Substitutions in a minibinder against a Sphingobacteriaceae response regulatory domain

The target was a response regulatory domain-containing protein from Sphingobacteriaceae, and the sequence used may represent a single domain of it.

Target sequence: MQKISILAVGTNEKIMATILRLINQNPQWQGDIALSSETARALLLSANYNLILLGSGSDESKIRLILKDLGQNIPVVLHYGGGSGLLLCEINEALKPSSI

The starting design, a helical minibinder of 94 residues: QRIRRRDRRIILRFERRFPEAFRRLMERLREEIRERRRRGLEGEEEEYEIFALLDDQVKELFKGESEEDVQEAFRFLKALARNFKFFKEWFRRQ

This is the structural model for those sequences.
């Protein structure tokens, strides 16, 4: 069974730890967190991700520029709230085929 | 400040389809915003904490409902979270 690999980027350490815990509770997901754009770039160079999750207040423009520089076409989703239901909704919406 | 147009449609549809759940979730949002303002606990983590509580409440209110209805409830919560600054201002005036 192949897991969905998620990179979560944000600057609030407590929020990001909670997000990682929620990701890892889902048996279909696995995750890494990056507390800075520099760490995000390093992880994108060393691993493959299906989705980037951005916490409120992160630098979306900088992350999209990093993806462009690396030639990677990974969906970027803004995460606005807490809880496993919201996270599932956000991730499922981002991974749906364009027909929806 | 106004609610995004797409999010307004999501919110109004949820109210029409699930009026009691809508009322309870909006009441909870108002209570949590006011309580944190009263205690001086507003901040970066405020939104995340509030929506973790609303997430749990949706799970309780929609236990046993269809997947489509549960998904609509979480899309409603996402629309609220995306517009959290609007609701903080709205509930301040009341």
């Amino acid at each position: 069974m192949q897991k969905i690999s998620i990179l979560a980027v944000g600057t609030n350490e407590k929020i990001m730890a909670t997000i990682l815990r929620l990701i890892n509770q889902n048996p279909q997901w696995q995750g890494d967190i990056a507390l800075s754009s520099e760490t995000a770039r390093a992880l994108l160079l060393s691993a493959n991700y299906n989705l980037i999750l951005l916490g409120s207040g992160s630098d979306e423009s900088k992350i999209r520029l990093i993806l462009k520089d690396l030639g990677q076409n990974i969906p970027v989703v803004l995460h606005y709230g807490g809880g496993s239901g919201l996270l599932l909704c956000e991730i499922n919406e981002a991974l749906k085929p364009s027909s929806i | 400040q106004r609610i995004r147009r797409r999010d307004r449609r999501i919110i109004l549809r949820f109210e029409r389809r699930f009026p009691e759940a809508f009322r309870r979730l909006m009441e909870r949002l108002r209570e949590e915003i006011r309580e944190r303002r009263r205690r001086g606990l507003e901040g970066e983590e405020e939104e995340y904490e509030i929506f973790a509580l609303l997430d749990d409440q949706v799970k309780e209110l929609f236990k046993g409902e269809s997947e489509e209805d549960v998904q609509e409830a979480f899309r409603f919560l996402k629309a609220l979270a995306r517009n959290f600054k609007f609701f903080k201002e709205w509930f301040r005036r009341q």

The site on the target comprised the N12 loop, the helix bearing K14, I15, T18 and I19, and a stretch running from a strand (L78, H79) through a glycine-rich loop (Y80 to G83) into another helix (S84 to E90). The binder faced it mainly with helices 3 and 4. All structures and binding effects reported here were computed, and none was measured in a laboratory. Every substitution was made in the binder, and each trial was compared with the incumbent, the best design up to that point.

Trial 1. With A81P, the binder's engagement with the target was predicted to be enhanced. A81, in helix 4, had rested against target Y80, whereas the proline made no stable contact. Elsewhere, binder E44 gained contact with target I15 and binder E45 with target N12 and K14, while binder L77 left target L86. Proline restricts the backbone and may have adjusted how the binder sat, but the local contacts did not explain the gain. This variant became the incumbent.

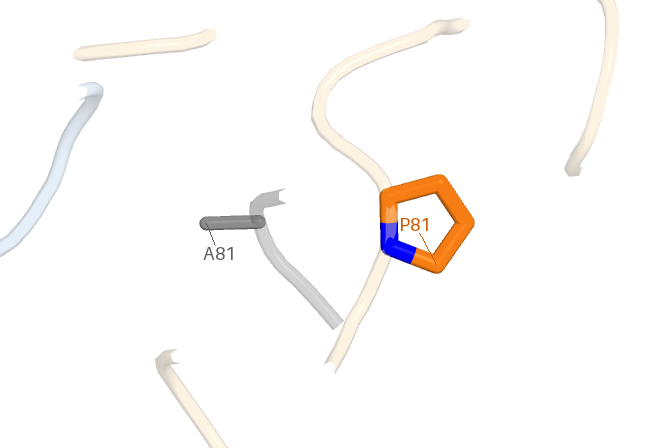
A81P, with the old binder laid onto the new pose, the old side chain gray and the new one orange; target residues, blue in the close-ups, are too distant to be drawn here. These views use one predicted model apiece and draw its polar contacts as dashes; the discussion ignores those that don't recur across predictions.

Trial 2. The binder with F74N was a far weaker predicted hit than the incumbent. F74, in helix 4, had lain against target G85, L86 and C89. Asparagine still reached L86 and C89 but not G85, and binder E44 and E45 lost contact with target I15. A small polar amide was probably a poor replacement for an aromatic ring over this nonpolar patch.

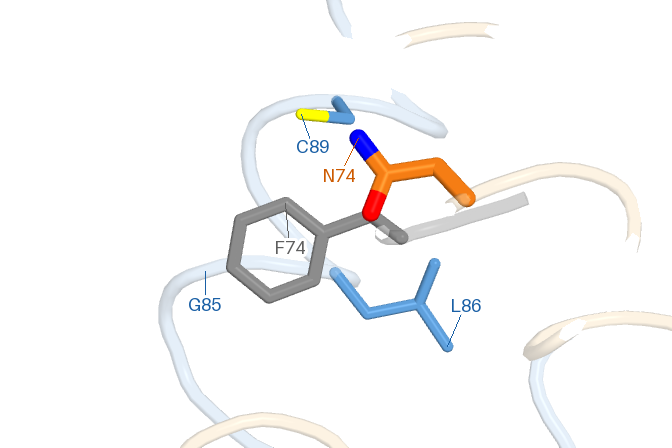
F74N beside target G85, L86 and C89.

Trial 3. The calculation placed R9E about level with the incumbent, which was retained. Position 9, in helix 1, made no lasting contact with the target as either arginine or glutamate, which plausibly explained why a charge reversal was tolerated. Some contacts shifted elsewhere, including the loss of E44's packing against target N12 and I15, with little net effect.

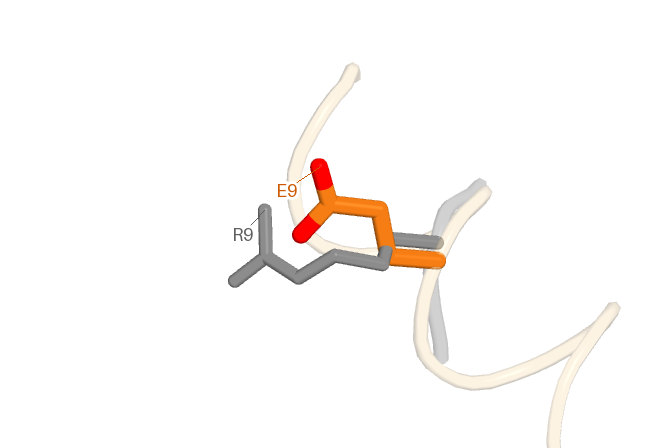
R9E, with no target residue near enough to be drawn.

Trial 4. When A52N/D55H/K78I was introduced, the predicted verdict for binding was severe impairment. In helix 3, A52 had grazed target G82 and G83, while D55 had nestled against target G82, G83 and G85 and hydrogen-bonded to the backbone of G83, G85 and L86. In helix 4, K78 had bonded to the backbone of target L78 and formed a salt bridge with target E90. The variant could not be placed reliably on the target, so its contacts were unknown, and no single substitution could be blamed.

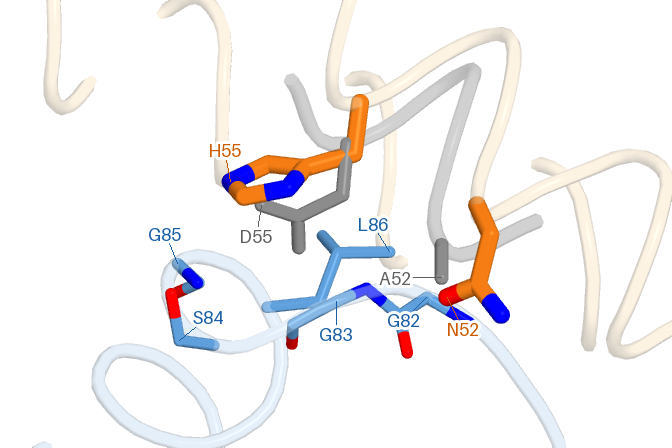
D55H and A52N beside target residues G82 to L86.

Trial 5. Y48S was expected to weaken binding greatly. Y48, in helix 3, had fitted among target I15, I19, H79, Y80 and G81 and hydrogen-bonded to H79. Serine only brushed I15, G81 and G82, and binder F51 lost its contact with target G81. Although serine kept a hydroxyl, it was presumably too short to fill the space between the target's helix and loop or to reach H79.

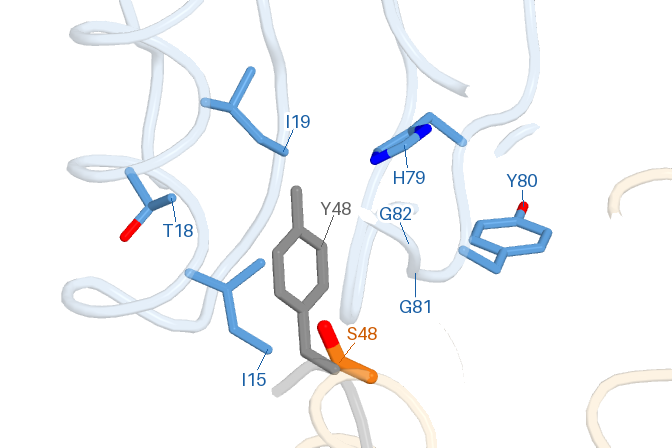
Y48S among target I15, T18, I19 and H79 to G82.

Trial 6. Owing to E45K, the modelled complex weakened sharply. E45, in helix 3, had hydrogen-bonded to target N12 and lain against N12, K14 and I15. Lysine retained only a glancing contact with I15. The loss of a hydrogen-bond acceptor for N12 was a likely cause, perhaps compounded by a positive charge placed near target K14.

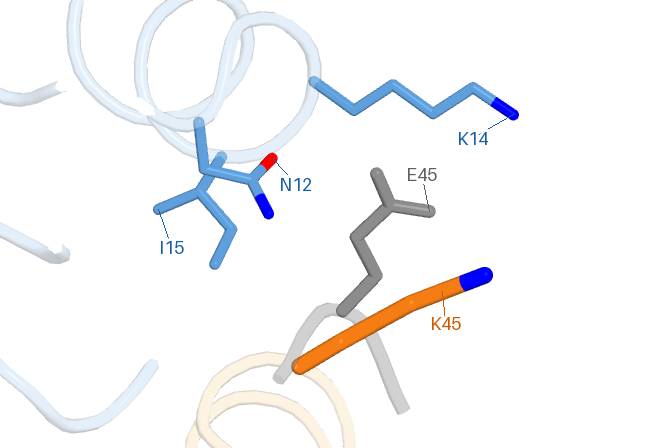
E45K beside target N12, K14 and I15.

Trial 7. With D55T, engagement with the target was predicted to be severely impaired. No dependable pose was obtained, so the effect could only be interpreted from the aspartate's contacts. These lay at target G83, G85 and L86, where the glycine-rich loop entered a helix. The first turn of a helix exposes backbone NH groups that suit a carboxylate, and the short, neutral threonine probably could not satisfy them as well.

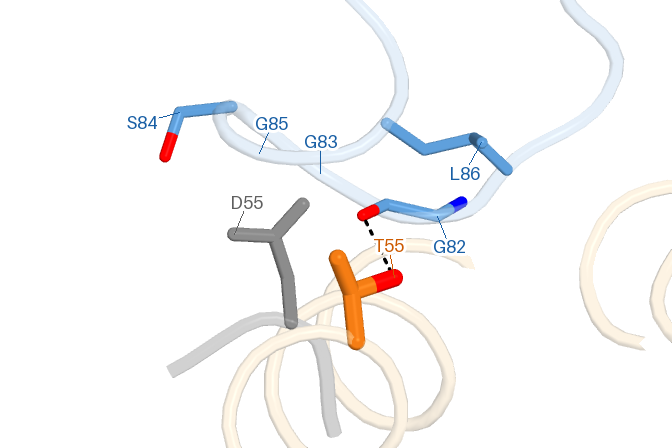
D55T beside target residues G82 to L86.

Trial 8. The binder with D55Y was a much weaker predicted hit than the incumbent. Its position on the target was also uncertain. Tyrosine lacked the carboxylate that had bonded to the target's backbone, and its ring may have been too bulky for so close an approach to G82, G83 and G85.

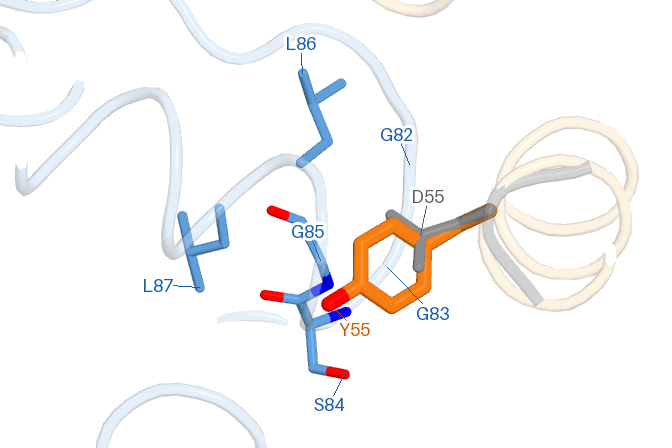
D55Y, with the variant laid onto the earlier design's pose, beside target residues G82 to L87.

Trial 9. The calculation placed E44D/D55S/K59S far below the incumbent. All three positions lay in helix 3. The shorter D44 kept the hydrogen bond to target S56 but lost target N12 and I15. S55 bonded only to the backbone of target L86, and S59 lacked the lysine's hydrogen bond to target S84. Binder K78 also lost its salt bridge to target E90. New contacts from binder Y48 and A52 to target G82 apparently did not compensate, although the share of each substitution was unresolved.

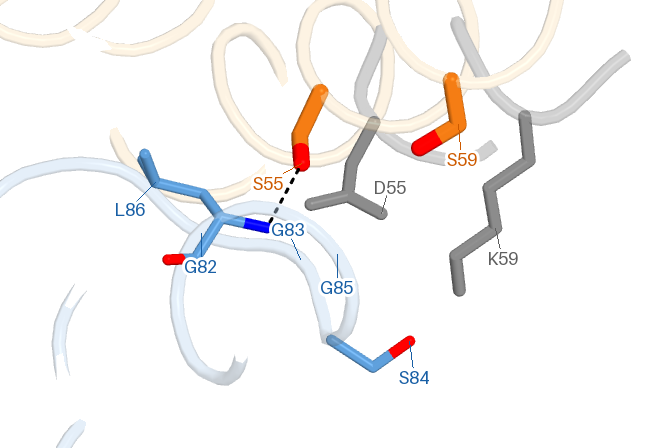
D55S and K59S beside target residues G82 to L86.

Trial 10. When D55P was introduced, the computed verdict for binding was major impairment. The modelling did not settle on a trustworthy arrangement. Proline offered no side-chain acceptor for the target backbone at G83, G85 and L86, and it may also have distorted helix 3. Threonine, tyrosine and proline, each tested alone, thus pointed to a need for the aspartate's particular chemistry.

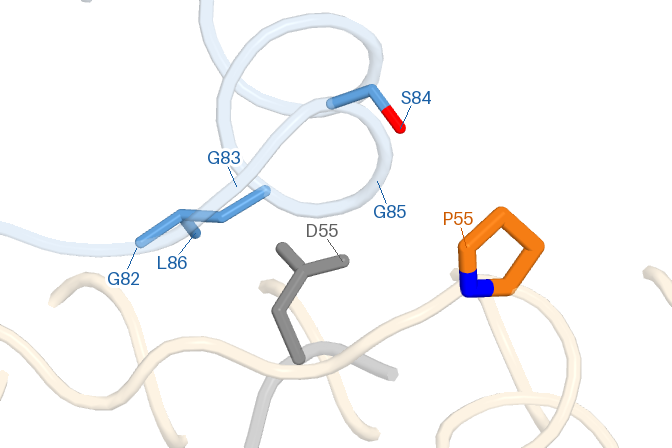
D55P, with the variant laid onto the earlier design's pose, beside target residues G82 to L86.

Trial 11. E45M/Y48W/F51H was expected to weaken binding substantially. M45 had none of the glutamate's contacts with target N12, K14 and I15. W48 touched only target G81, giving up the tyrosine's wider packing and its hydrogen bond to H79. H51 lay against target L86, whereas the phenylalanine had met G81. Binder E44 also lost target N12 and I15. The effects could not be separated, but the contacts suggested that a larger ring did not reproduce the fit of Y48.

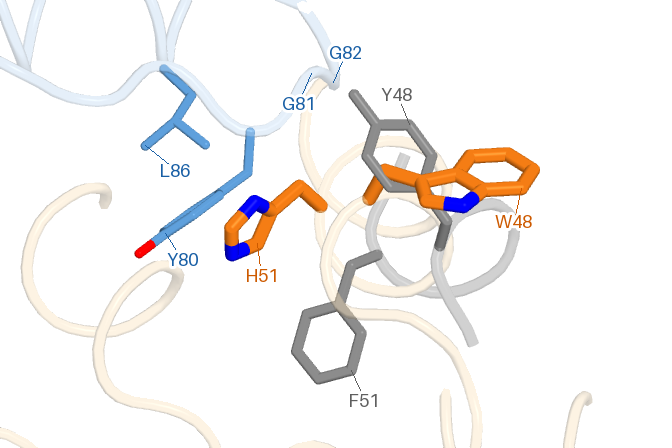
Y48W and F51H, with the old binder laid onto the new pose, beside target Y80, G81, G82 and L86.

Trial 12. Owing to E46D/A52M/F86Y, the modelled complex strengthened. Binder positions 46, in helix 3, and 86, in helix 5, made no persistent target contact before or after. A52 had only skimmed target G82 and G83, whereas the longer methionine reached target T18. Binder P81 gained contact with target Y80 and G81, and binder K78 with target L86, while some packing by binder E44 and E45 was lost. The added nonpolar reach at position 52 was a plausible contributor, but it was not tested alone. All three substitutions were carried forward in the new incumbent.

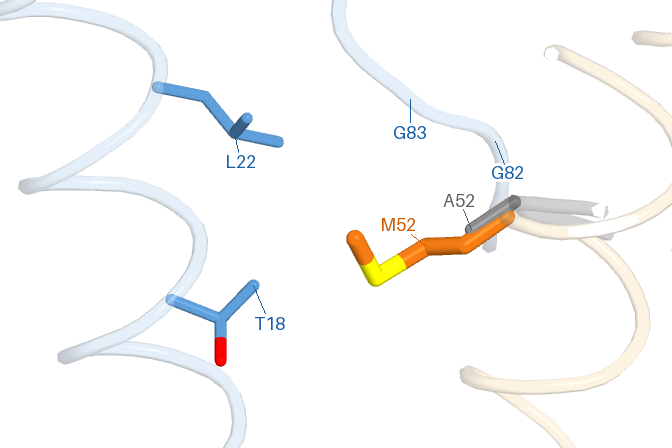
A52M near target T18, L22, G82 and G83.

Trial 13. With F51T/D55N/K59V, engagement with the target was predicted to be greatly impaired. T51 touched target G81 and G82, and V59 could not supply the hydrogen bond to target S84. N55, close to aspartate in shape but uncharged, kept backbone bonds to target G85 and L86 but not G83. Binder K78 lost its bonds to target L78 and E90. The result was consistent with a need for negative charge at position 55, although the accompanying substitutions prevented a firm assignment.

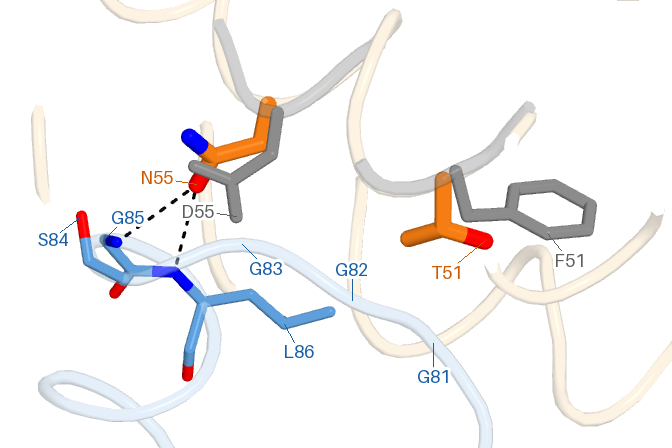
D55N and F51T beside target residues G81 to L86.

Trial 14. The binder with M52T was a weaker predicted hit than the incumbent. Threonine exchanged the methionine's contact with target T18 for a hydrogen bond to the backbone of target G82, and binder P81 lost contact with target G81. Nonpolar reach toward T18 seemed to be worth more than the new polar bond, though the branched threonine may also have suited helix 3 less well.

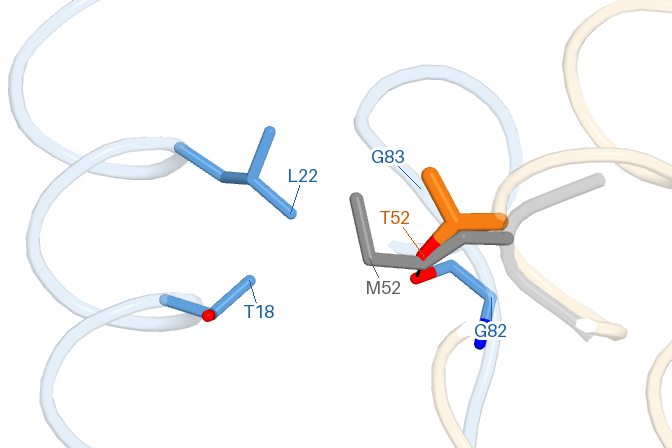
M52T near target T18, L22, G82 and G83.

Trial 15. The calculation placed E45T/D55S/P81T far beneath the incumbent. The substitutions removed the glutamate that met target N12 and K14, the aspartate bonded to the target's backbone, and the proline that by then rested on target Y80 and G81. No credible pose emerged. Earlier single substitutions at positions 45 and 55 suggested that losing either acid could have been costly, and the effect of P81T remained unknown.

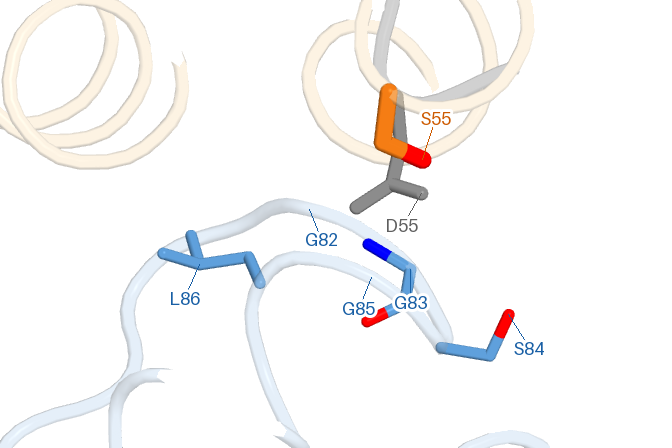
D55S, with the variant laid onto the earlier design's pose, beside target residues G82 to L86.

Trial 16. When K59D/Q71E/K78R was introduced, the predicted verdict for binding was heavy impairment. D59 lost the hydrogen bond to target S84, and E71, in helix 4, lost the glutamine's marginal contact with target K96. R78 still touched target L86 and E90, but its salt bridge moved from E90 to target E93 and the bond to the backbone of target L78 disappeared. Keeping a positive charge at position 78 therefore did not preserve the lysine's interactions in this variant, although the cost could not be assigned to one substitution.

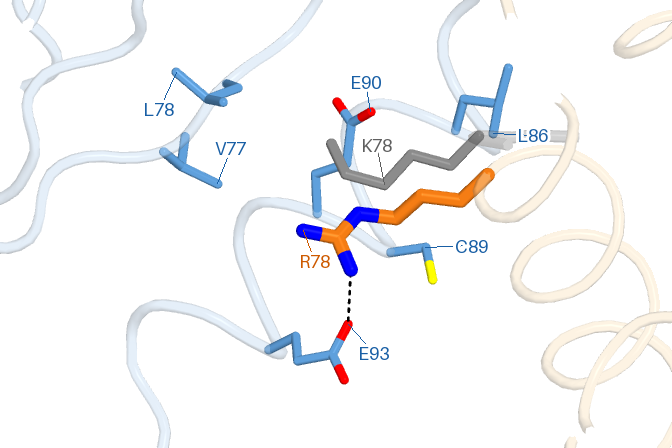
K78R near target L78, L86, C89, E90 and E93.

Trial 17. R37H was expected to leave binding essentially unchanged, and it was not carried forward. Position 37, in helix 2, had no sustained contact with the target as either arginine or histidine, which probably accounted for the tolerance.

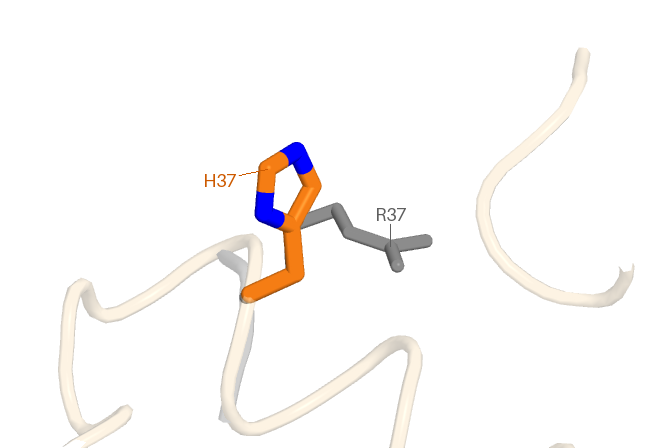
R37H, with no target residue within drawing range.

Trial 18. With R9E, now applied to the newer incumbent, the modelled complex stayed about as stable as before. Neither side chain engaged the target from helix 1, in agreement with trial 3, and the incumbent was retained.

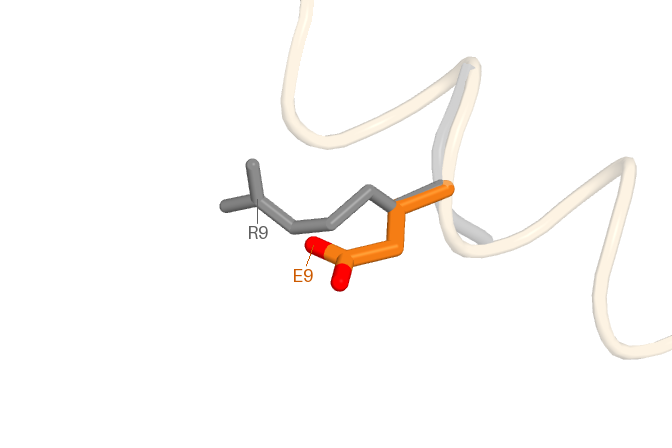
R9E, with no target residue close enough to appear.

The best design overall came from trial 12 and carried E46D/A52M/A81P/F86Y. Its predicted binding was far better than that of the starting design, and its interface was modelled with confidence.

Final sequence: QRIRRRDRRIILRFERRFPEAFRRLMERLREEIRERRRRGLEGEEDEYEIFMLLDDQVKELFKGESEEDVQEAFRFLKALPRNFKYFKEWFRRQ

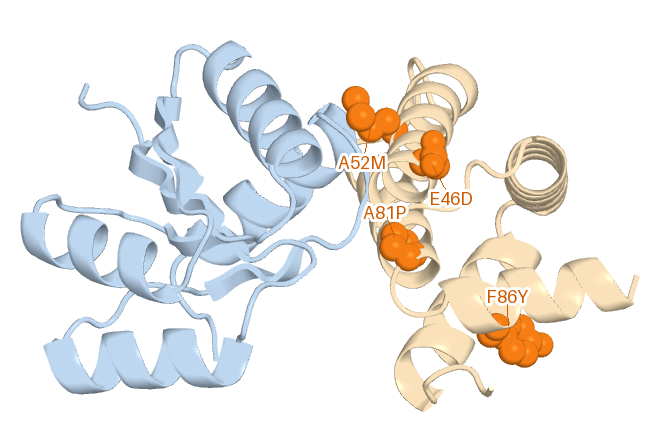
The whole final complex, with the target pale blue, the binder pale orange and the side chains that differ from the start shown as orange spheres.

The predictions favored a binder that met the target's glycine-rich loop and the start of the following helix with a compact carboxylate, supplied by D55. They also favored tyrosine at binder position 48, between target I15, I19 and H79; glutamate at 45, beside target N12 and K14; and a large nonpolar ring at 74, over target G85, L86 and C89. Single substitutions supported each of these assignments. Methionine was preferred to threonine at binder position 52, near target T18, and proline to alanine at 81, for less certain reasons.

Support was weaker for binder E44 (bonded to target N12 and S56), F51 (against target G81), K59 (bonded to target S84) and K78 (bonded to target L78 and E90), which were changed only in combinations. Binder positions 9 and 37 tolerated the substitutions tried, without predicted gain. The predictions argued against replacing D55, putting a positive charge at position 45, or exchanging Y48, M52 or F74 for small polar side chains.